# Shaping an antibody against an inhibitor I9 domain

An aspartate on a target loop sits where all three heavy-chain binding loops (CDRs) of an antibody Fv meet. The target is an inhibitor I9 domain-containing protein from Marasmiineae. All structures and binding effects described here are computed predictions, and none is measured in a laboratory.

Target sequence: MASKYIVMFKDNVSEDQIKEYAAQVNSGGGEVTQIYGLIPGFAAKITDDQLQQFQSLQGDIVASIEPDQIVTTQ

Starting antibody: VH: QVQLVQSGAEVKKPGASVKVSCKASGYTFTDYSMNWVRQAPRQGLEWMGMIEPDSGDTRYAQKFKDRVTMTRDTSTSTVYMELSSLRSEDTAVYYCARRSDDSVALAIAYWGQGTLVTVSS VL: DIVMTQTPLSLSVTPGQPASISCRSSESVFEINGRIYLYWYLHKPGQPPQLLIYLASNRASGVPDRFSGSGSGTDFTLKISRVEAEDVGVYYCMQRDDDQVTFGGGTKVEIK

Computed backbone of the complex, before any changes:
């Protein structure tokens, strides 16, 4: 259900707002794995519903949403 | 067109403070972070910090964090950098510089004309 | 803080010959999803610095294709395939991570 993504925000989104979105992800069945500092965004496992929510914010407060590249050894 | 116009040259004594202004035009001031970079005579470029103008959030280079303060006035589209406890080695040209348009690249791309600050006894 | 070390400190090049500038970082340069936050600038006296390369290997708009950037981890290279008179100046690498921005010490390129 949850998949890994990188969510990047526009510069005018405050650090407090980014932390608030991260908290919503954590409370809504996702898991934020890293909040970036100087770079406005976070990496998180998010649900399909959360992905659609962030996709609806692209062009507004969200600059990009990308699948996180997974480096795995089998 | 992005334009960054800085305040004029300053001469200061050691121990004083200086406050340099950077007035922005040609874009939405609150949408882009502003950096401060300096270059001492015959020295390289040195990042001092940045400010996000909408929130006022700042990040400072470790070297300067105890002496630098960056602020902004959104009503005049102006960013300020104040450096305190000046020493002779703070003699430099100080630049404000805006981030690139592309939020993925995150380059420092648009530069003011520079402000010479001379610290002499 | 990450330290960015450039070599050589200066380079004197015959016009039309290649040039290569090295930038070495004390730690792996910050990377998100394959994007390496490493940049190259050219600074000519009397002008502001000019962005040449962003994200390690991408040429900025208007930069000739004789300039190329490469590298990963801690080792990065800027190459000029055929140096021209207009390429004279001081070249800087720059990195940014989630806290700091750091410039290298610079490499002066001259025509001999």
């Amino acid at each position: 259900m949850a998949s890994k993504y990188i969510v990047m925000f526009k510069d005018n989104v405050s650090e407090d707002q980014i932390k608030e979105y991260a908290a919503q992800v954590n409370s809504g069945g996702g898991e934020v794995t890293q909040i970036y500092g100087l770079i406005p965004g976070f990496a998180a496992k998010i649900t399909d519903d959360q992905l659609q929510q962030f996709q609806s914010l692209q062009g507004d407060i969200v600059a990009s949403i990308e699948p996180d590249q997974i480096v795995t050894t089998q | 067109q992005v334009q960054l116009v800085q305040s004029g040259a300053e001469v200061k004594k050691p121990g004083a403070s200086v406050k340099v202004s950077c007035k922005a035009s040609g874009y939405t001031f609150t949408d882009y972070s502003m950096n401060w970079v300096r270059q001492a005579p015959r020295q390289g470029l040195e990042w001092m910090g940045m400010i996000e103008p909408d929130s006022g959030d700042t990040r400072y280079a470790q070297k300067f964090k105890d002496r630098v303060t960056m602020t902004r006035d959104t009503s005049t589209s102006t960013v300020y950098m104040e450096l305190s406890s000046l020493r002779s080695e703070d003699t430099a040209v100080y630049y404000c510089a805006r981030r690139s348009d592309d939020s993925v690249a995150l380059a420092i791309a648009y530069w003011g004309q520079g402000t010479l600050v001379t610290v002499s006894s | 803080d990450i330290v960015m070390t450039q070599t050589p400190l200066s380079l004197s090049v015959t016009p039309g010959q290649p040039a290569s500038i090295s930038c070495r970082s004390s730690e792996s340069v910050f990377e998100i999803n394959g994007r390496i936050y490493l940049y190259w600038y050219l600074h000519k006296p009397g002008q502001p610095p000019q962005l040449l390369i962003y994200l390690a290997s991408n040429r900025a708009s208007g930069v000739p294709d004789r300039f190329s950037g490469s590298g990963s981890g801690t080792d990065f290279t800027l190459k000029i395939s055929r140096v021209e008179a207009e390429d004279v100046g001081v070249y800087y690498c720059m990195q940014r991570d989630d806290d700091q921005v750091t410039f290298g010490g610079g490499t002066k390129v001259e025509i001999k």

That aspartate is target D11. Nearby, target Y36, L38 and I39 form a hydrophobic patch, covered mainly by the light chain. Antibody residues are marked heavy or light and numbered sequentially along each chain. Each mutant is compared with the baseline, the best design so far.

## Mutant 1

Problem: Consider heavy D54->N. Does it raise, lower or preserve predicted binding?

Solution: It raises it. This CDR-H2 aspartate rests against target N12. Asparagine keeps that contact, sheds the negative charge and hydrogen-bonds to the N12 backbone. Either difference could explain the gain. The substitution joins the baseline.

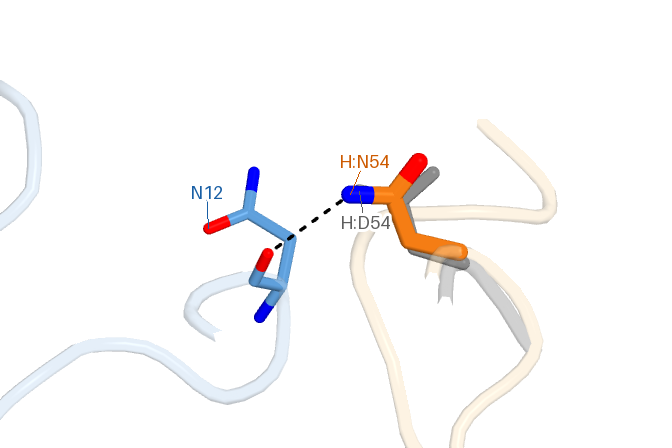
Heavy D54->N beside target N12, with the old side chain gray, the new one orange and target residues blue. Only one of the repeated predictions is pictured each time, with dashes for its possible hydrogen bonds; only those that persist from model to model count as bonds in the text.

## Mutant 2

Problem: Does heavy D31->S make the antibody bind better?

Solution: No, predicted binding stays about the same. In CDR-H1, aspartate hydrogen-bonds to target N12, whereas serine only grazes target D11 and N12. The bond appears dispensable.

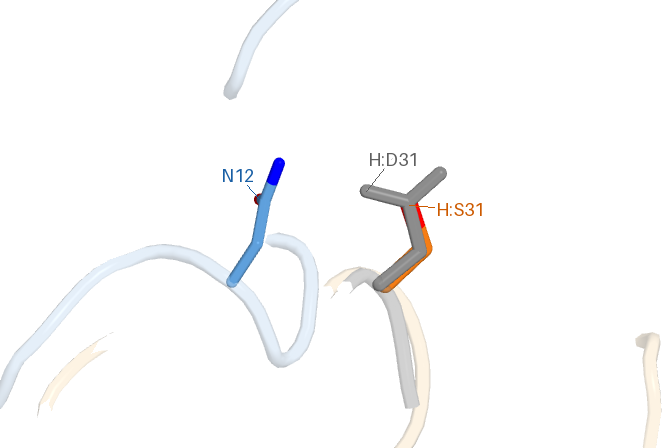
Heavy D31->S beside target N12.

## Mutant 3

Problem: Would you regret ordering heavy E52->N?

Solution: No, it improves predicted binding. This CDR-H2 glutamate lies against target D11, acid beside acid. Asparagine instead hydrogen-bonds to the backbone of target D11 and V13 and touches N12. Relief of charge repulsion plausibly helps. The substitution is carried forward.

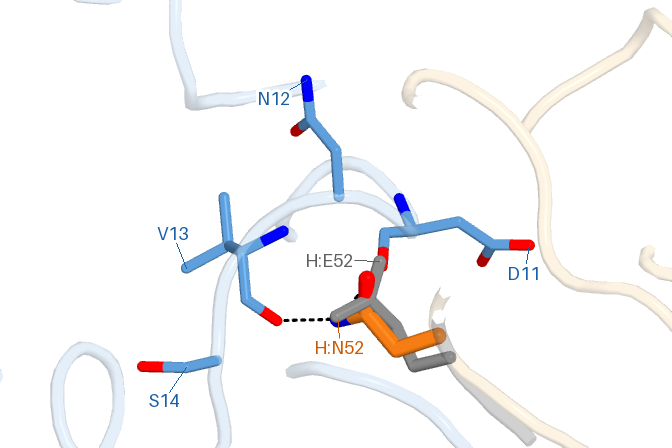
Heavy E52->N with target D11, N12, V13 and S14.

## Mutant 4

Problem: Does light F30->L strengthen or weaken the complex?

Solution: It is predicted to do neither. The CDR-L1 phenylalanine covers target Y36 and I39. The smaller leucine keeps only I39, which light R96 now also touches, perhaps compensating.

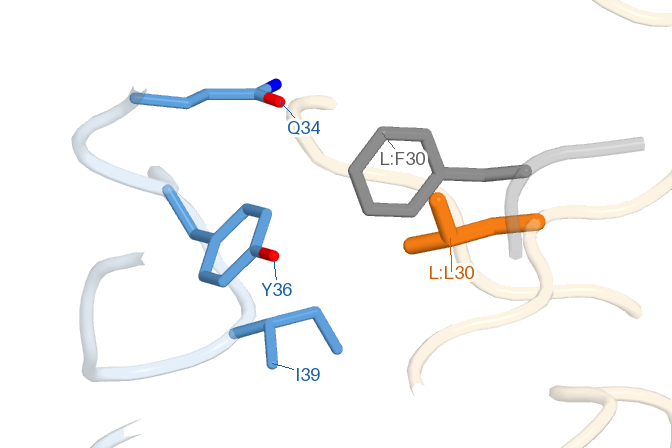
Light F30->L with target Q34, Y36 and I39.

## Mutant 5

Problem: True or false: relative to the baseline, light D98->Q would favor binding.

Solution: False; modelled binding is essentially unaffected. This CDR-L3 position trades contact with target Y36 for a hydrogen bond to target Q34. Its backbone bond to the backbone of target L38 persists with either side chain.

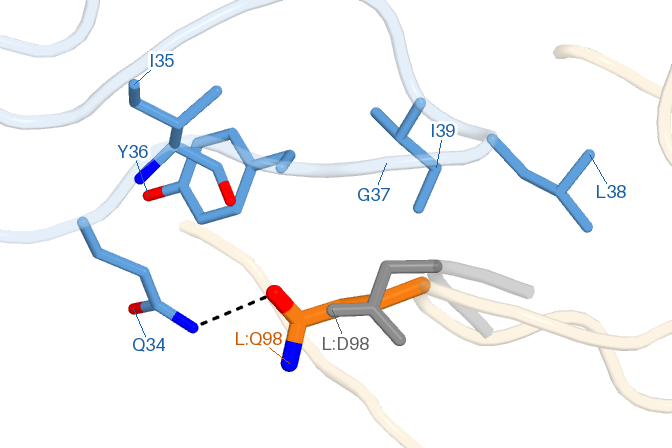
Light D98->Q along the target stretch from Q34 to I39.

## Mutant 6

Problem: Consider heavy R99->N. Does it raise, lower or preserve predicted binding?

Solution: It raises it greatly. In CDR-H3, arginine's salt bridge to target D11 gives way to a hydrogen bond from asparagine, which still nestles against D11. Heavy S103 now meets target K10 and D11 and bonds to the D11 backbone. Two hydrogen bonds disappear: heavy D31 to target N12, and heavy N52 to the target V13 backbone.

The shorter side chain probably lets CDR-H3 settle against the target loop, a fit worth more than the charge pair. The substitution enters the baseline.

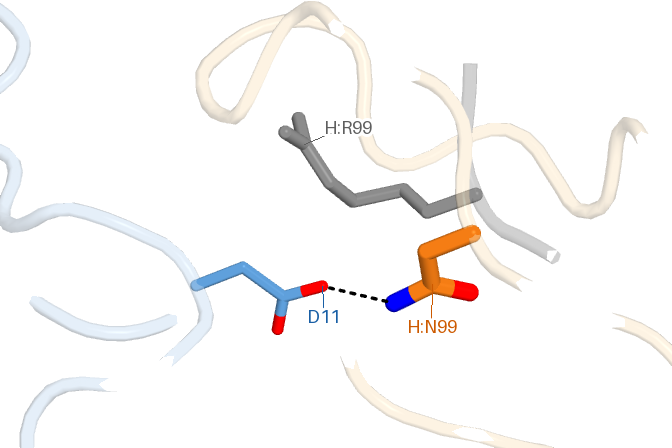
Heavy R99->N beside target D11.

## Mutant 7

Problem: Does light F30->W make the antibody bind better?

Solution: No, computed binding stays about level. Where phenylalanine spans target Y36 and I39, tryptophan keeps only Y36, and light D98 loses its own Y36 contact. The larger ring brings no evident advantage.

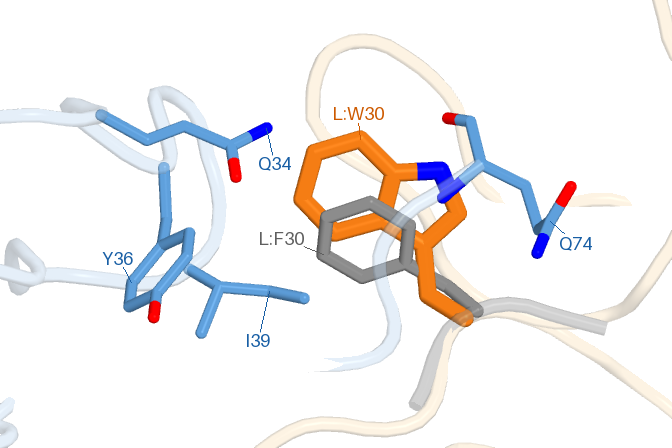
Light F30->W with target Q34, Y36, I39 and Q74.

## Mutant 8

Problem: Would you regret ordering light Y37->Q?

Solution: Not really; predicted binding hardly changes. Both side chains touch target I39 from CDR-L1, so the ring seems optional. Other shifts may cancel out. Heavy N52 regains its bond to the target V13 backbone and light R96 reaches target I39, while heavy S103 and L106 lose their packing against target D11 and P40, respectively.

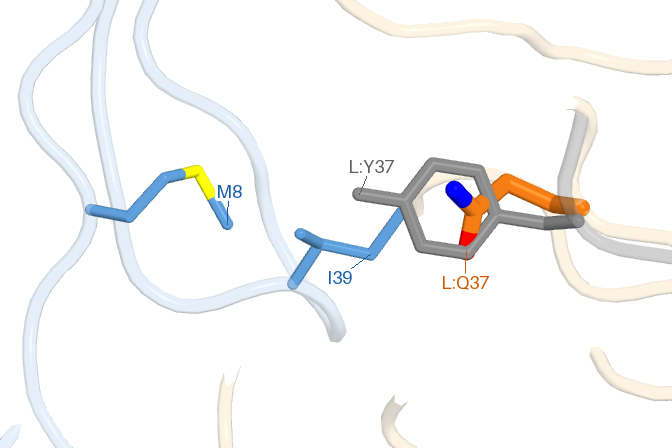
Light Y37->Q with target M8 and I39.

## Mutant 9

Problem: Does heavy S33->K strengthen or weaken the complex?

Solution: Neither, by prediction. This CDR-H1 serine hydrogen-bonds to target D11 through both backbone and side chain. Lysine keeps the backbone bond, lies along D11 in a salt bridge and bonds to the target L38 backbone. The cost of stripping water from a long, charged side chain may offset those additions.

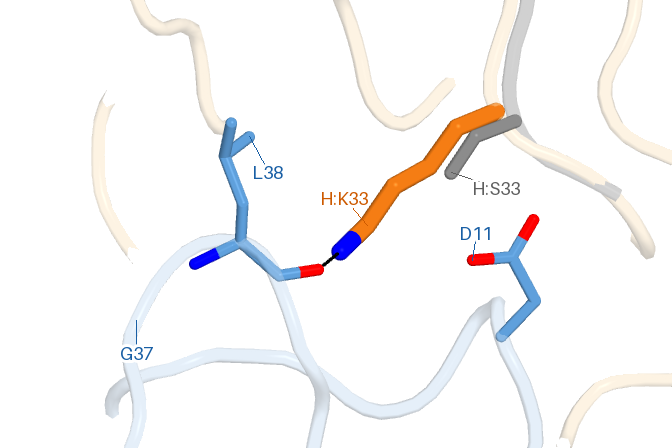
Heavy S33->K with target D11, G37 and L38.

## Mutant 10

Problem: True or false: relative to the baseline, light D97->N would favor binding.

Solution: False; expected binding is about the same. Either residue merely brushes target L38 and I39 from CDR-L3, so the charge probably matters little. Light R96 gains contact with target I39 without apparent benefit.

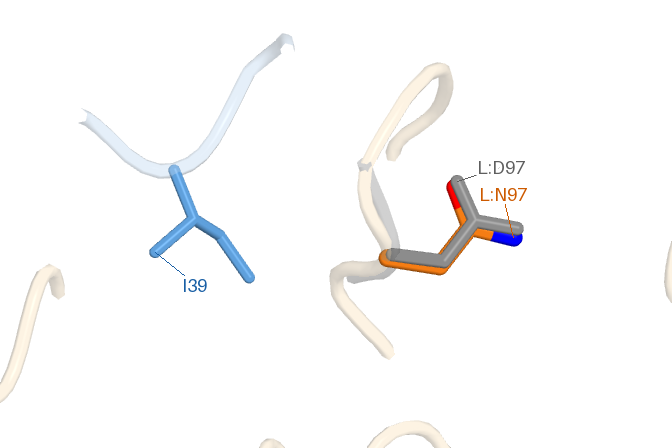
Light D97->N near target I39.

## Mutant 11

Problem: Consider heavy N54->H. Does it raise, lower or preserve predicted binding?

Solution: It preserves it. Histidine leans on target N12 but lacks asparagine's hydrogen bond to that residue's backbone. This suggests the earlier gain here owes more to removing aspartate than to adding the bond.

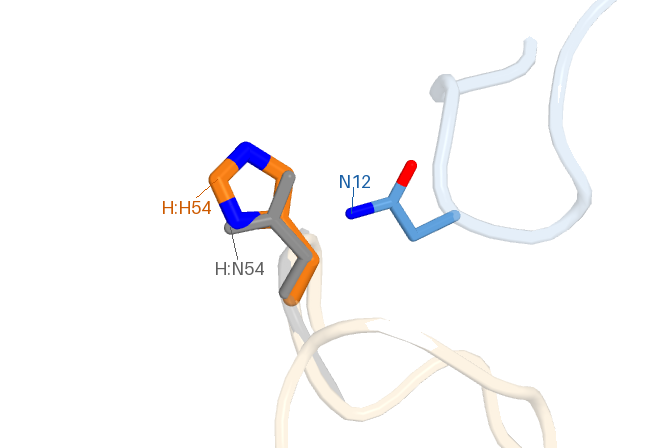
Heavy N54->H beside target N12.

## Mutant 12

Problem: Does heavy N54->K make the antibody bind better?

Solution: No, predicted binding holds about steady. Lysine also swaps the hydrogen bond for simple contact with target N12. Asparagine, histidine and lysine fare alike, so avoiding the acid seems sufficient, with no bonus for positive charge.

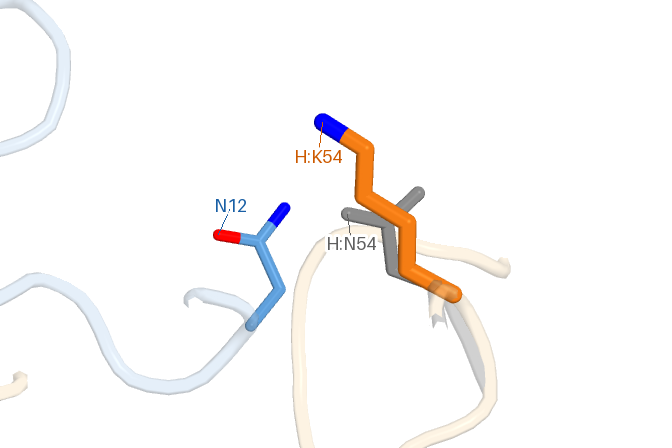
Heavy N54->K beside target N12.

## Mutant 13

Problem: Would you regret ordering light I32->F?

Solution: Probably; predicted binding gets worse. The CDR-L1 isoleucine fits among target I6, Y36 and I39. Phenylalanine exchanges Y36 for target M8, and light N33 loses contact with target I6. Heavy V104 also reaches M8.

Heavy N52, S103 and L106 change contacts just as in mutant 8, where there is no net cost. The likelier cause is therefore local: a broad, rigid ring may fit this patch less well than a compact, branched side chain. The baseline keeps isoleucine.

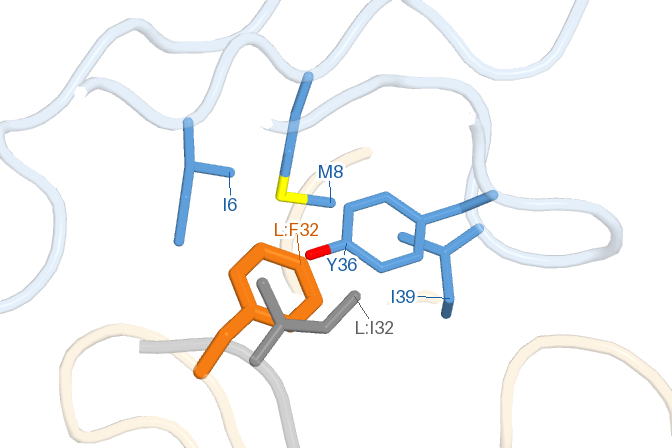
Light I32->F among target I6, M8, Y36 and I39.

## Mutant 14

Problem: Does heavy Y32->H strengthen or weaken the complex?

Solution: As modelled, it does neither. Both rings only skim target D11 and N12 from CDR-H1, so little seems at stake. Heavy N52 recovers its bond to the target V13 backbone, to no clear effect.

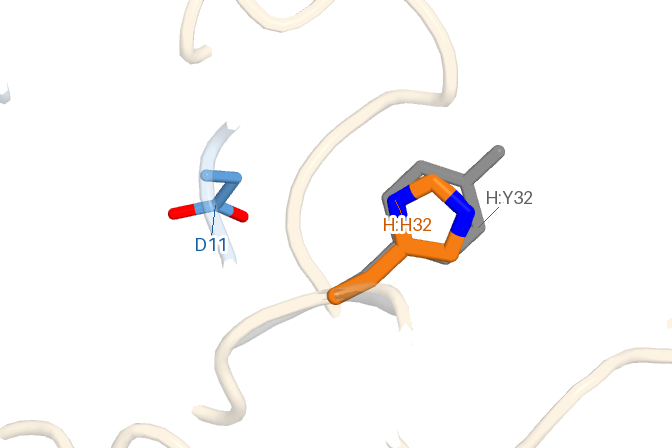
Heavy Y32->H near target D11.

## Mutant 15

Problem: True or false: relative to the baseline, heavy T30->S would favor binding.

Solution: False; predicted binding is essentially unaffected. Both residues bond to target N12 through the CDR-H1 backbone, which presumably makes threonine's methyl group expendable.

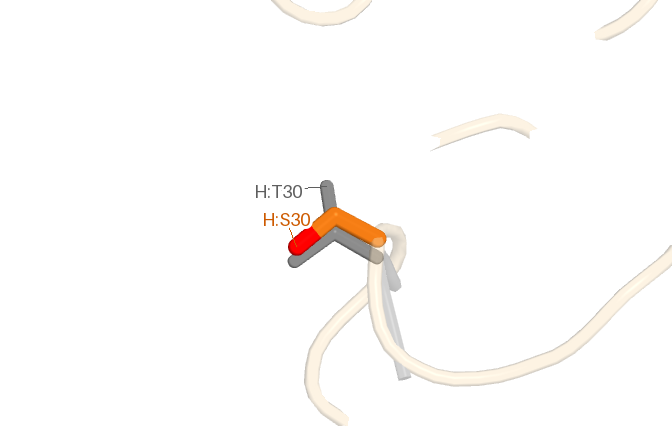
Heavy T30->S, with no target residue close enough to be drawn.

## Mutant 16

Problem: Consider heavy A107->S. Does it raise, lower or preserve predicted binding?

Solution: It preserves it. Neither residue at this CDR-H3 position makes lasting contact with the target, so the added hydroxyl has no evident partner there. The bond from heavy N52 to the target V13 backbone again returns without benefit.

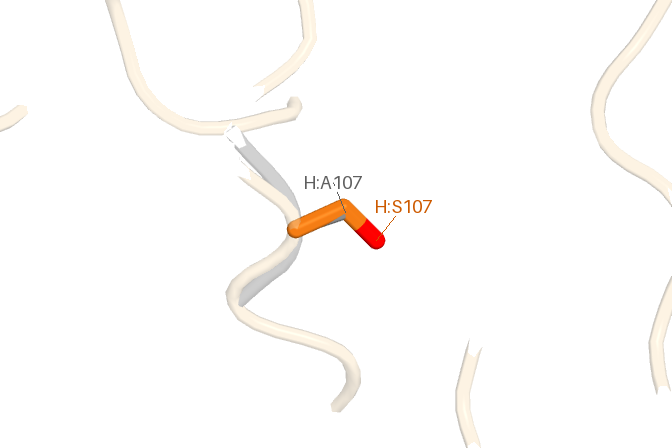
Heavy A107->S, with no target residue close enough to be drawn.

## Mutant 17

Problem: Does heavy S33->R make the antibody bind better?

Solution: No, computed binding stays about the same. Arginine retains the backbone bond to target D11 and replaces serine's side-chain bond with packing and a salt bridge. It also bonds to the backbones of target D11 and L38. As with lysine, confining a flexible, charged side chain may cost what the new contacts earn.

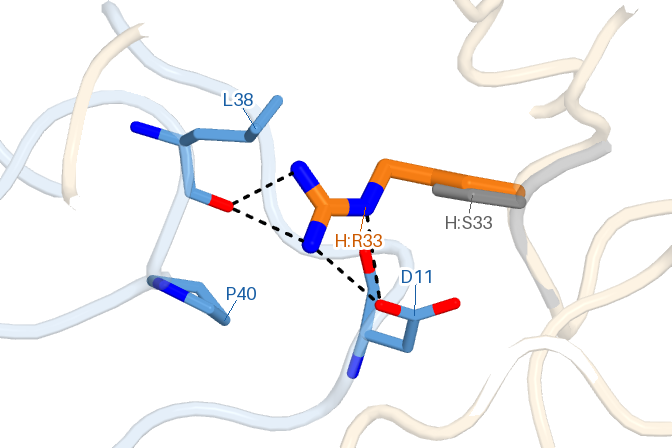
Heavy S33->R with target D11, L38 and P40.

## What this target wants

The best design carries heavy E52->N + D54->N + R99->N and is predicted to bind far better than the start.

Final antibody: VH: QVQLVQSGAEVKKPGASVKVSCKASGYTFTDYSMNWVRQAPRQGLEWMGMINPNSGDTRYAQKFKDRVTMTRDTSTSTVYMELSSLRSEDTAVYYCARNSDDSVALAIAYWGQGTLVTVSS VL: DIVMTQTPLSLSVTPGQPASISCRSSESVFEINGRIYLYWYLHKPGQPPQLLIYLASNRASGVPDRFSGSGSGTDFTLKISRVEAEDVGVYYCMQRDDDQVTFGGGTKVEIK

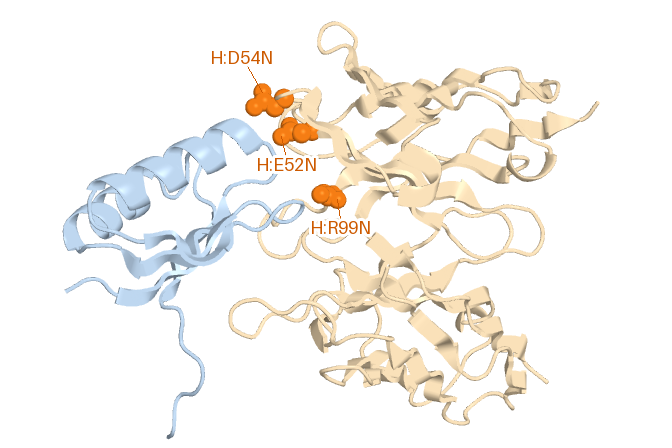
The whole final complex, with the target pale blue, the antibody pale orange and the side chains that differ from the start as orange spheres.

Around target D11 and N12, the predictions favor compact, neutral hydrogen-bonding groups. Asparagine at heavy 99 gives the largest gain, with heavy S103 joining the interface. Heavy 52 prefers asparagine to glutamate, and heavy 54 accepts asparagine, histidine or lysine. Serine suffices at heavy 33.

On the hydrophobic patch, the predictions favor isoleucine at light 32, while light 30 accepts several hydrophobic side chains and light 37 tolerates glutamine. Heavy W47 and M50 cover target L38, and heavy L106 covers target I39 and P40. Heavy R59 pairs with target E15, and light N33 and R35 engage target E66. These supporting residues are never substituted, so their importance is untested.

The predictions argue against the acids at heavy 52 and 54, arginine at heavy 99 and phenylalanine at light 32. A salt bridge to target D11 brings no predicted advantage at either position tried, which suggests that close fit matters more there than opposite charge.